Client: I have a minibinder of 80 residues and its target, the 2-amino-4-hydroxy-6-hydroxymethyldihydropteridine diphosphokinase of a candidate division TA06 bacterium.

Target: MDEEVAYLGLGTNIGDRLNNLIDAKSRLKSIPGIRLQKTSSVYETEPAGMSVANSFLNAAFSVMTSLSPHQLLYSLQGLESDMGRQKGMKMEPRIMDVDLLMYGSFRIQEEDLIVPHPRMHQRRFVLVPLCEIAPEAVHPVLARKVRDILLELGDEDGVRFYSEFPLKDIGER

Starting design: DEEEEDEEDLEDIEELKEYLIESLEQIIEMYRDVVRVMKSGKYSDKQIKVLINIFINLIRRFFKLKPAFKAAIEREEEAQ

Predicted starting complex, target first:
Amino acid sequence: MDEEVAYLGLGTNIGDRLNNLIDAKSRLKSIPGIRLQKTSSVYETEPAGMSVANSFLNAAFSVMTSLSPHQLLYSLQGLESDMGRQKGMKMEPRIMDVDLLMYGSFRIQEEDLIVPHPRMHQRRFVLVPLCEIAPEAVHPVLARKVRDILLELGDEDGVRFYSEFPLKDIGER
Amino acid sequence: DEEEEDEEDLEDIEELKEYLIESLEQIIEMYRDVVRVMKSGKYSDKQIKVLINIFINLIRRFFKLKPAFKAAIEREEEAQ
Repeated sequence: MDEEVAYLGLGTNIGDRLNNLIDAKSRLKSIPGIRLQKTSSVYETEPAGMSVANSFLNAAFSVMTSLSPHQLLYSLQGLESDMGRQKGMKMEPRIMDVDLLMYGSFRIQEEDLIVPHPRMHQRRFVLVPLCEIAPEAVHPVLARKVRDILLELGDEDGVRFYSEFPLKDIGER
Repeated sequence: DEEEEDEEDLEDIEELKEYLIESLEQIIEMYRDVVRVMKSGKYSDKQIKVLINIFINLIRRFFKLKPAFKAAIEREEEAQ
């Protein structure tokens, strides 16, 4: 009743990438006020630029949450920090990126919080896993369904199925 | 020890059942979307391919869940 649906995008390109996603899911489920609803399959995305960088693994989650958008964002930033992040230049790798994509139908544009995510509608590595779990979700700024945004994007290369999300997470809520 | 394992097996089965149902619901929803999109005539084959691939991935995921559920049921039956 006092919960709202939020959509999250996950990405990791260093270390044991699949285990990083599993760890992030477990940590997310431990945050008070968050209840995991749906988990996408895992997709692999080639990095921009040089091929020497590891490819990303990406996934999407839907959650029900009683946290405000700001509280949710702060919790996600805490999760990223706990898993490890080297502060510094934007080019330094992070173990896990967790993006807040949408929070219900909210439209927020603040210095430290922009919802819906300002570039999600241009990113196939976000839209493909998100469409898997929420094709009917409406982007509140574009007033278009995730499925339709993905269909109209035009280029489907560079994002491919990697695996199902590991079954060891079955039963956790 | 054995009682704890049996209790976990029962919880696993109920949770696996719920996940199976959710997986089937996602497959049904995506199937309807694919059919609707194809019937609309609005998108190229290349565009539609991305949606079909997502549908196939959902089916692949379901087939990974089905054996796990069957194994969990068999363990529960043996514990009786």

How does the binder sit?

Consultant: Every structure and binding outcome here comes from computation, and none from measurement. The binder lays two helices against the target. On the first, Met30 touches target Cys131 and Pro135, while Asp33 and Arg36 face target Glu136 and Arg147. The second runs from target Leu150 and Leu151, past Glu132 and Phe161, to Leu167.

Client: What do the binder substitutions Arg36→Asp and Arg75→Lys do together?

Consultant: The modelled interface improves. Arg36 forms a salt bridge with target Glu136 but also sits near the positive Arg147, whereas Asp36 makes no lasting contact. Lys75 only grazes the target. Binder Glu29, Val37 and Lys46 gain contacts with target Pro135, Arg147 and Asp155, respectively. Relief of repulsion may help, though neither substitution is tested alone. This mutant becomes the working design.

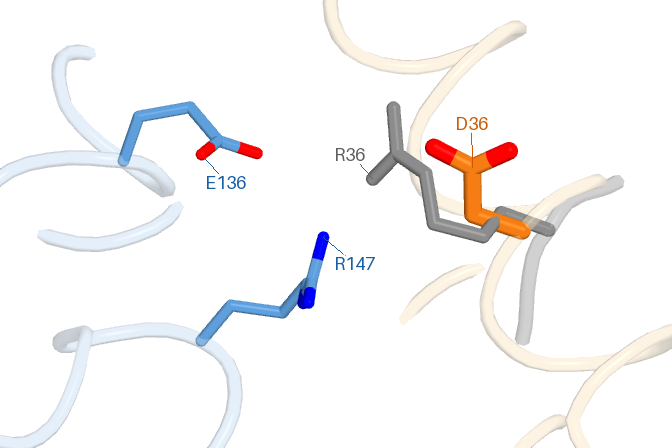
Arg36→Asp beside target Glu136 and Arg147, with the old side chain in gray, the new in orange and target residues in blue. Here and below, any dashes link polar atoms that lie close in one sampled model; the text follows the consensus of the predictions, so the two can differ.

Client: What about Arg61→Phe?

Consultant: It is predicted to bind far more weakly. Arg61, on the second helix, hydrogen-bonds to the backbone of target Thr39, forms a salt bridge with Glu132 and rests against Glu164. A phenyl ring offers neither charge nor hydrogen-bond donors, which probably explains why the mutant has no reliable placement on the target.

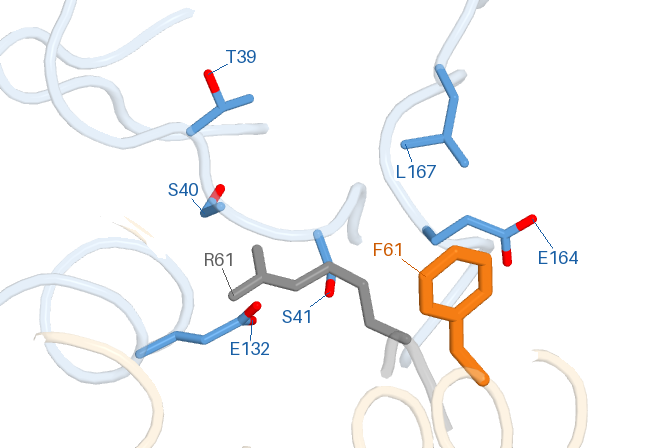
Arg61→Phe overlaid on the earlier pose, with target Thr39, Glu132 and Glu164.

Client: And Val37→Pro?

Consultant: The modelled interface deteriorates sharply. Val37 lies against target Arg147 and Leu151, and proline keeps only Leu151. Binder Glu29 also loses target Pro135, Met30 loses Cys131, and the binder's loop residue Tyr43 loses a hydrogen bond to Asp148. Proline lacks a backbone amide hydrogen, so it may distort the first helix and spread the damage.

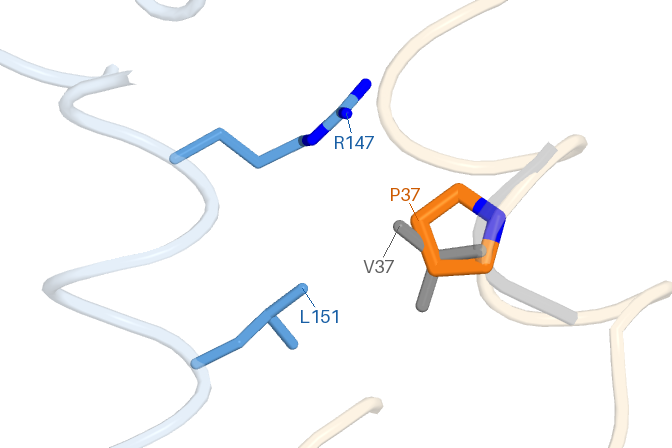
Val37→Pro with target Arg147 and Leu151.

Client: How does Arg61→Ala with Lys75→Arg fare?

Consultant: It underperforms badly in silico, and its pose is uncertain. Position 75 merely regains its starting residue, at the fringe of the interface. The likelier cause is Ala61, whose methyl group cannot replace arginine's bonds to target Thr39 and Glu132.

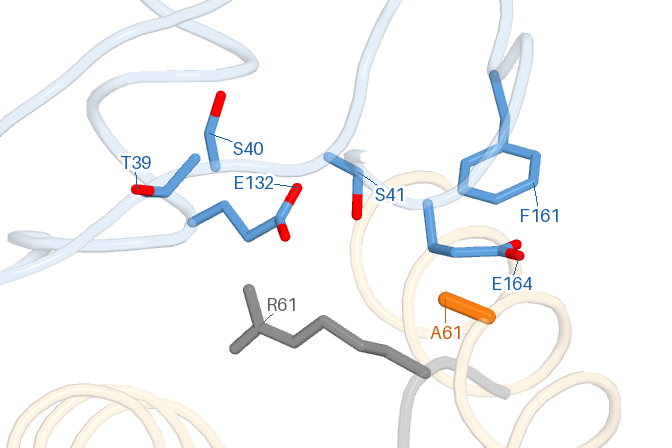
Arg61→Ala superimposed on the earlier pose, near target Thr39, Glu132 and Glu164.

Client: And Arg61→Ile alone?

Consultant: That is predicted to diminish binding greatly, with no dependable pose. Isoleucine suits helices and hydrophobic packing, but this pocket presents carboxylates and backbone. With aromatic, small and branched replacements all faring poorly, the loss of arginine's polar tip looks like the common cause.

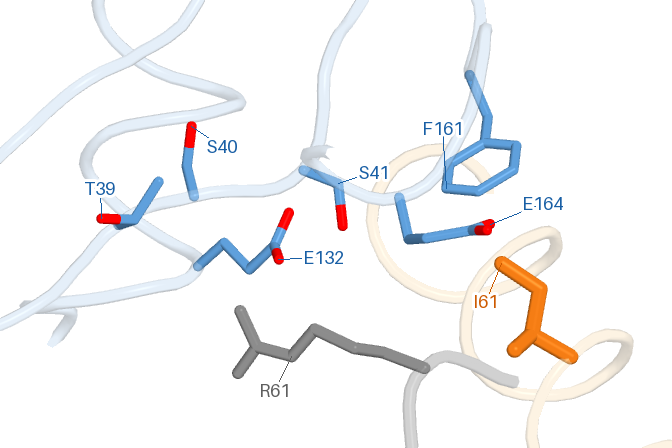
Arg61→Ile placed on the earlier pose, among target Thr39, Glu132 and Glu164.

Client: What happens with Leu16→Ser?

Consultant: Predicted binding is essentially unchanged. Leu16, on the first helix, touches target Ile170, and the smaller serine gives up that contact. This hydrophobic touch apparently contributes little. The working design keeps leucine.

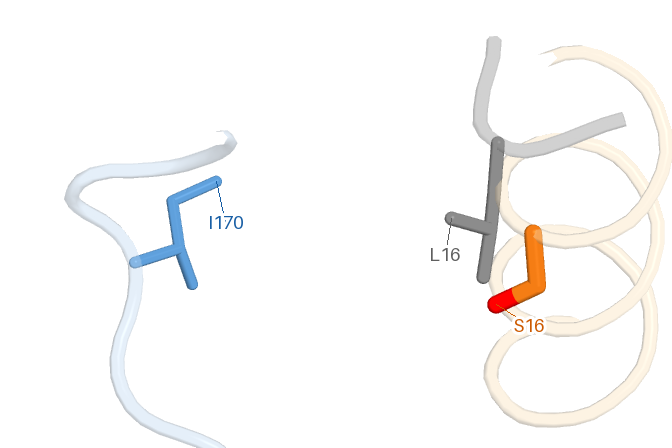
Leu16→Ser with target Ile170.

Client: How about Asp33→Ser?

Consultant: This one is predicted to boost binding. Asp33 has a salt bridge with target Arg147 but lies close to the similarly charged Glu136. Serine gives up the bridge, stays against Pro135 and hydrogen-bonds to Glu136. Binder Glu29 and Met30 gain contacts with target Glu136 and Glu132, and binder Tyr43 gains a hydrogen bond to Glu152. Turning a repulsion into a hydrogen bond seems worth more than the bridge. Ser33 joins the working design.

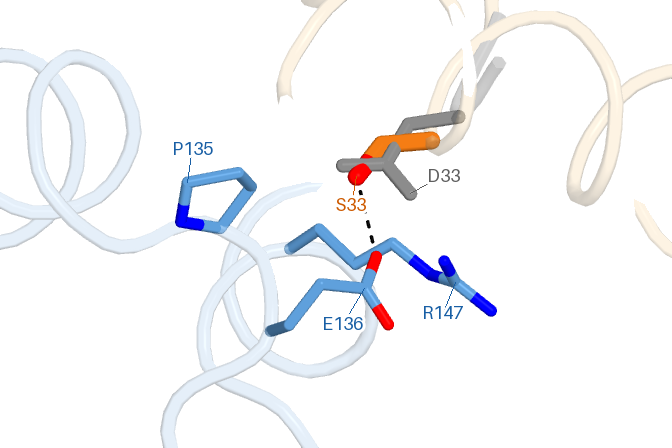
Asp33→Ser with target Pro135, Glu136 and Arg147.

Client: What comes of combining Met38→Lys, Val50→Ile, Asn57→Ile and Ala68→Met?

Consultant: The mutant outperforms the working design in silico. On the second helix, Ile50 keeps valine's contact with target Leu150 and adds Leu151. Ile57 trades asparagine's hydrogen bond to the target's Tyr43 for packing against it, while retaining Phe161. Met68 reaches target Leu167, which alanine does not. Binder position 38 stays off the interface. Elsewhere, binder Glu15 gains a salt bridge to target Lys29, and Ile54 loses Val128.

Fuller hydrophobic coverage is a plausible explanation, but no single substitution can take the credit. All four go into the working design.

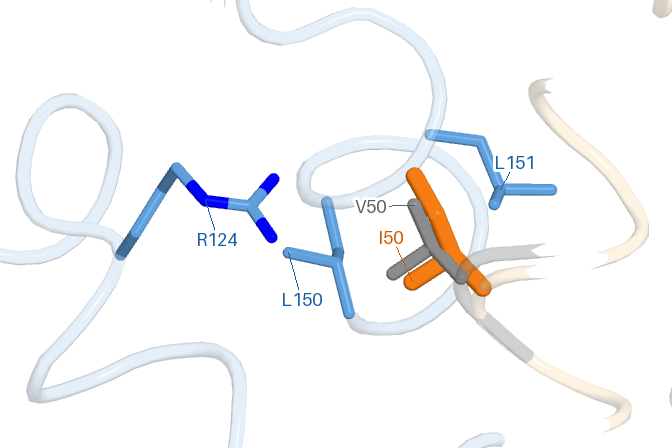
Val50→Ile with target Arg124, Leu150 and Leu151.

Client: And Glu22→Asn, Gln26→Glu, Met30→Asn and Ser33→Arg together?

Consultant: Predicted binding falls steeply, and no convincing pose emerges. All four lie on the first helix. In the working design, Glu22 hydrogen-bonds to the target's Thr39 backbone, Gln26 lies against Lys38 and Ile133, Met30 covers Cys131 and Pro135, and Ser33 bonds to Glu136. Asn30 may cover that nonpolar patch poorly, and Arg33 may repel target Arg147, but their effects cannot be separated from the others.

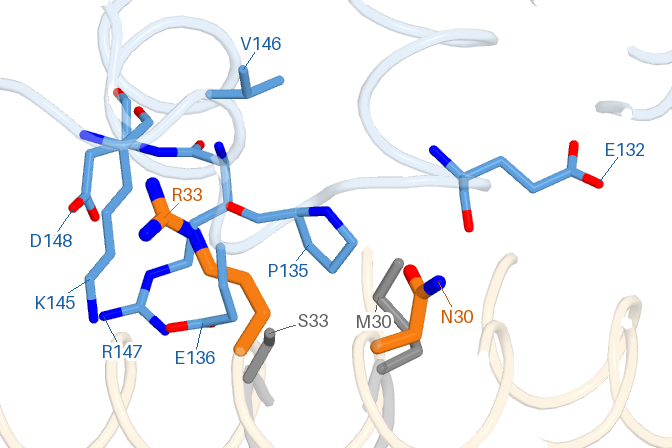
Ser33→Arg and Met30→Asn overlaid on the earlier pose, with target Glu132, Pro135, Glu136 and Arg147.

Client: What does Arg61→Phe do in the present working design?

Consultant: The modelled interface again deteriorates severely, leaving the binder's position unresolved. The added hydrophobic contacts along the second helix apparently cannot make up for losing the bonds to target Thr39 and Glu132.

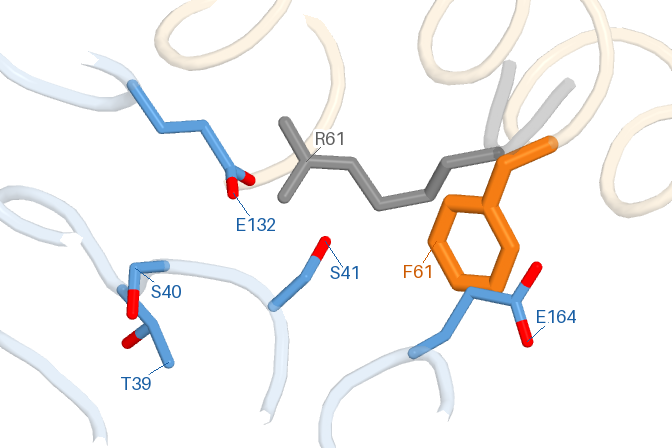
Arg61→Phe superimposed on the earlier pose, beside target Thr39, Ser41 and Glu132.

Client: And Arg61→Phe paired with Glu77→Lys?

Consultant: Much weaker binding is predicted, without a trustworthy pose. Glu77 has no persistent target contact in the working design, and reversing its charge brings no rescue. Phe61 alone is enough to produce a loss like this.

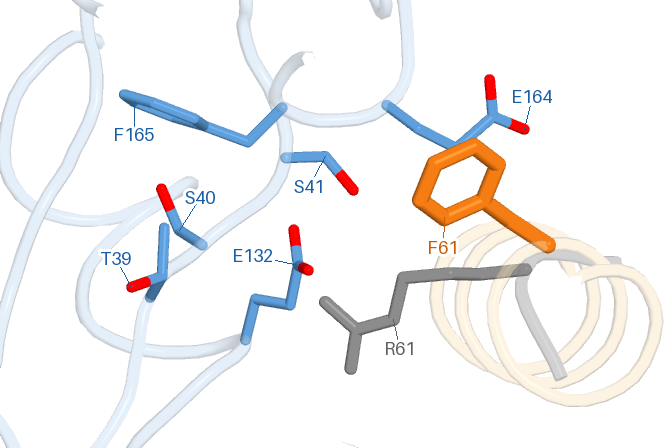
Arg61→Phe placed on the earlier pose, with target Glu132, Glu164 and Phe165.

Client: How does Glu22→Asn with Arg61→Tyr turn out?

Consultant: It underperforms by a wide margin in silico and finds no settled pose. Both original residues hydrogen-bond to the backbone of target Thr39, so both links are at risk. Tyrosine has a hydroxyl but no positive charge for Glu132. That fits the other results at position 61, although Asn22 could contribute.

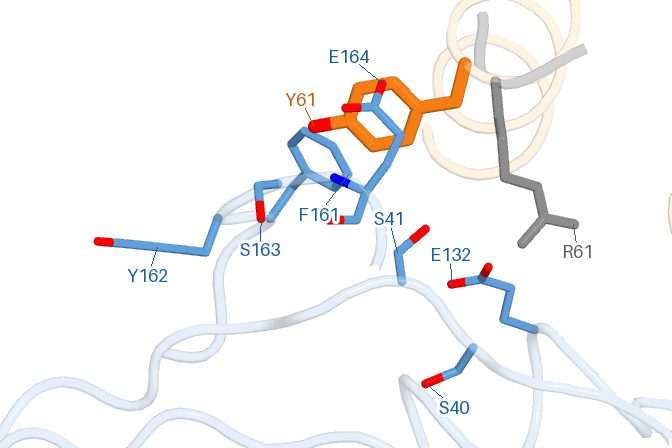
Arg61→Tyr overlaid on the earlier pose, with target Ser40, Glu132 and Glu164.

Client: What about Tyr19→Trp, Glu29→Gly, Tyr43→His and Lys75→Tyr?

Consultant: Together they are predicted to diminish binding. Trp19 keeps tyrosine's contact with target Leu167, and position 75 stays clear of the target. Gly29 loses the salt bridge to target Lys38 and the contact with Glu136, and only brushes Pro135. In the binder's loop, His43 retains target Leu151 but loses tyrosine's hydrogen bonds to Asp148 and Glu152. Those losses, or glycine loosening the helix, could each be responsible.

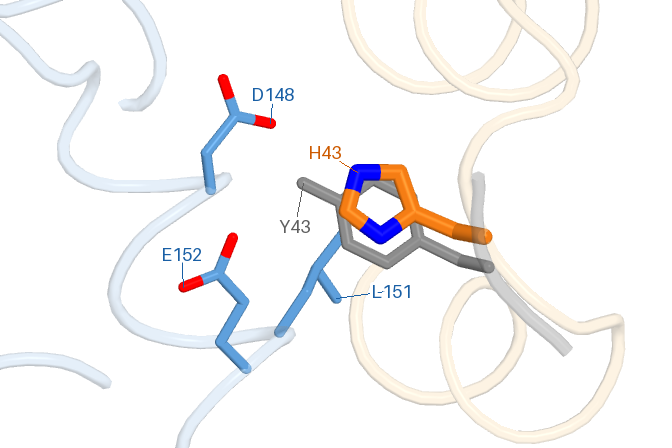
Binder Tyr43→His with target Asp148, Leu151 and Glu152.

Client: And Tyr19→Lys by itself?

Consultant: The mutant comes out about level in silico. Lysine abandons target Leu167 and sits near the positive Lys25, while binder Glu15 loses its salt bridge to target Lys29. These changes look unfavorable, so the contacts do not explain the tie, unless this end of the helix matters little. Tyr19 stays.

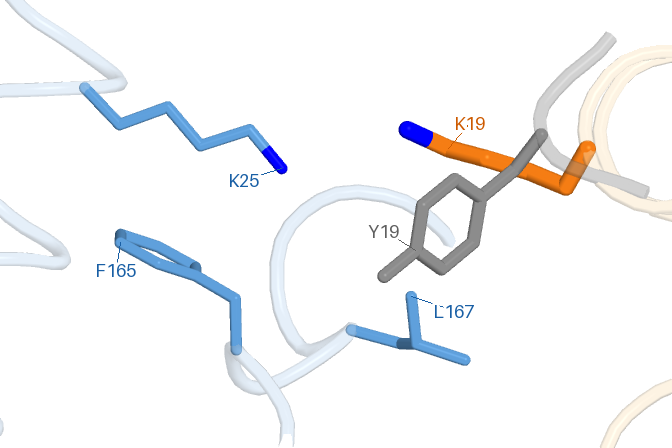
Tyr19→Lys with target Lys25, Phe165 and Leu167.

Client: What is the effect of Gln47→Ser with Leu51→Tyr?

Consultant: The pair is predicted to bind more weakly. Ser47 preserves the hydrogen bond to the target's Leu151 backbone, and Tyr51, like leucine, lies against Arg147 and Leu151. The surroundings shift, however. Binder Met30 loses target Cys131, Ile50 loses Leu150, and binder Tyr43 loses its hydrogen bond to Glu152. New contacts form with target Val128, Arg147 and Asp155. The bulkier ring may reseat the helices, but that is only an inference.

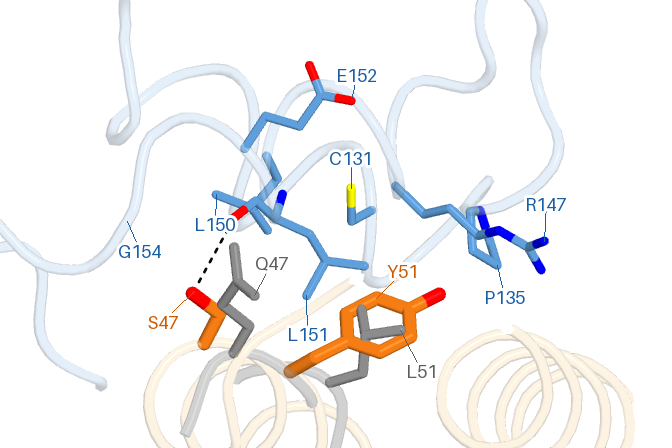
Leu51→Tyr and Gln47→Ser with target Arg147, Leu150, Leu151 and Glu152.

Client: How about Glu22→Asp with Gln26→Arg?

Consultant: The modelled interface holds roughly steady. Asp22 forms a salt bridge with target Lys38, and Arg26 takes over the hydrogen bond to the Thr39 backbone. In exchange, Arg26 loses Ile133 and brings positive charge near Lys38. Binder Glu15 and Glu29 lose their salt bridges, and Ser33 loses target Pro135. Gains and losses seem to cancel, and the pair is not carried forward.

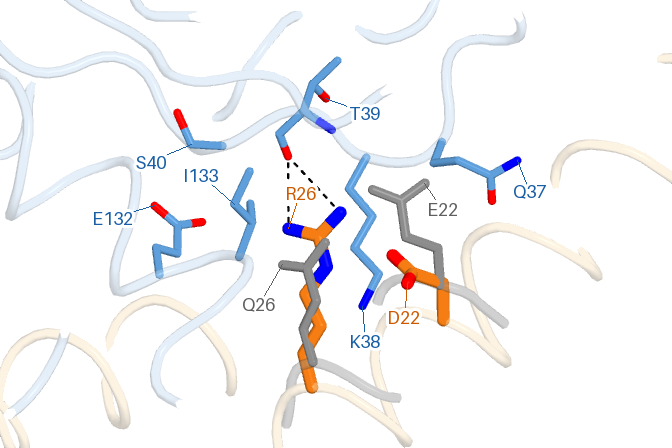
Gln26→Arg and Glu22→Asp with target Lys38, Thr39 and Ile133.

Client: And Glu22→Asp and Gln26→Arg along with Met30→Gln and Arg61→Tyr?

Consultant: Binding is predicted to be far weaker, with no credible pose. The first two are tolerated as a pair, so suspicion falls on the others. Gln30 puts a polar amide where methionine covers target Cys131 and Pro135, and Tyr61 removes the salt bridge to Glu132. Either or both could be the cause.

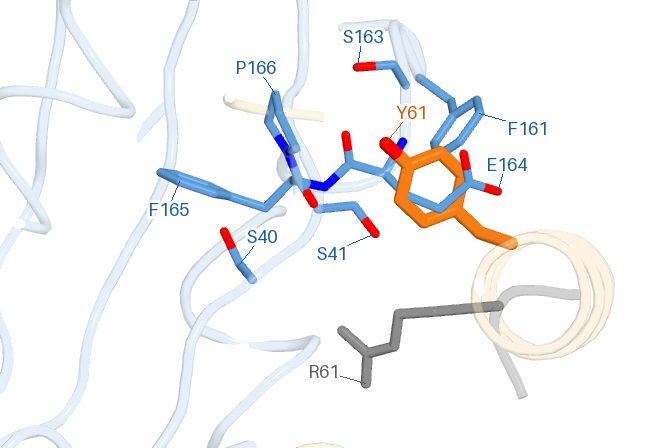
Arg61→Tyr superimposed on the earlier pose, with target Ser41, Phe161 and Glu164.

Client: Which design is best overall?

Consultant: The working design, which carries Asp33→Ser, Arg36→Asp, Met38→Lys, Val50→Ile, Asn57→Ile, Ala68→Met and Arg75→Lys. It is predicted to bind far more tightly than the starting design, and its interface is modelled with confidence, although Asp36 now lies near the like charge of target Glu136.

Final design: DEEEEDEEDLEDIEELKEYLIESLEQIIEMYRSVVDVKKSGKYSDKQIKILINIFIILIRRFFKLKPMFKAAIEKEEEAQ

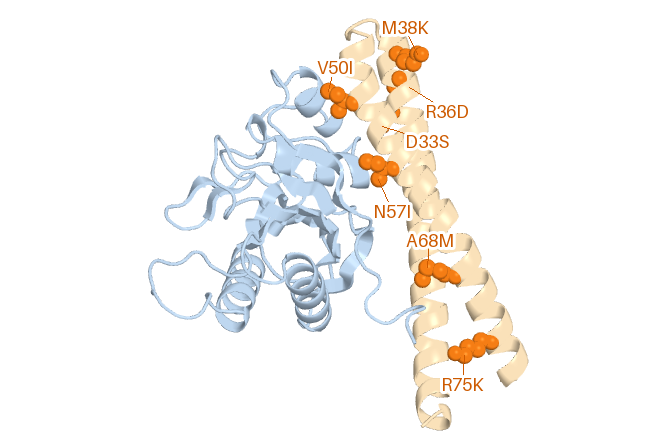
The final complex, with the target in pale blue, the binder in pale orange and side chains that differ from the start as orange spheres.

Client: So what does this target want from a binder?

Consultant: Above all, the predictions favor arginine at binder position 61, bridging target Glu132 and the Thr39 backbone. They also favor a small, neutral hydrogen-bond donor at 33, facing Glu136, and valine over proline at 37.

With less certainty, since the evidence comes from grouped substitutions, they favor nonpolar side chains over the target's hydrophobic patches: Met30 on Cys131 and Pro135, Ile50 and Leu51 around Leu151, Ile57 on the target's Tyr43 and Phe161, and Met68 on Leu167. The same caution applies to keeping the polar contacts of the binder's Glu29 and Tyr43. Positions 16 and 19 appear tolerant, and 22 and 26 can change together.

The predictions argue against uncharged replacements for Arg61, proline at 37 in the first helix and an acidic side chain at 33, and more tentatively against polar residues at 30 or a bulky ring at 51.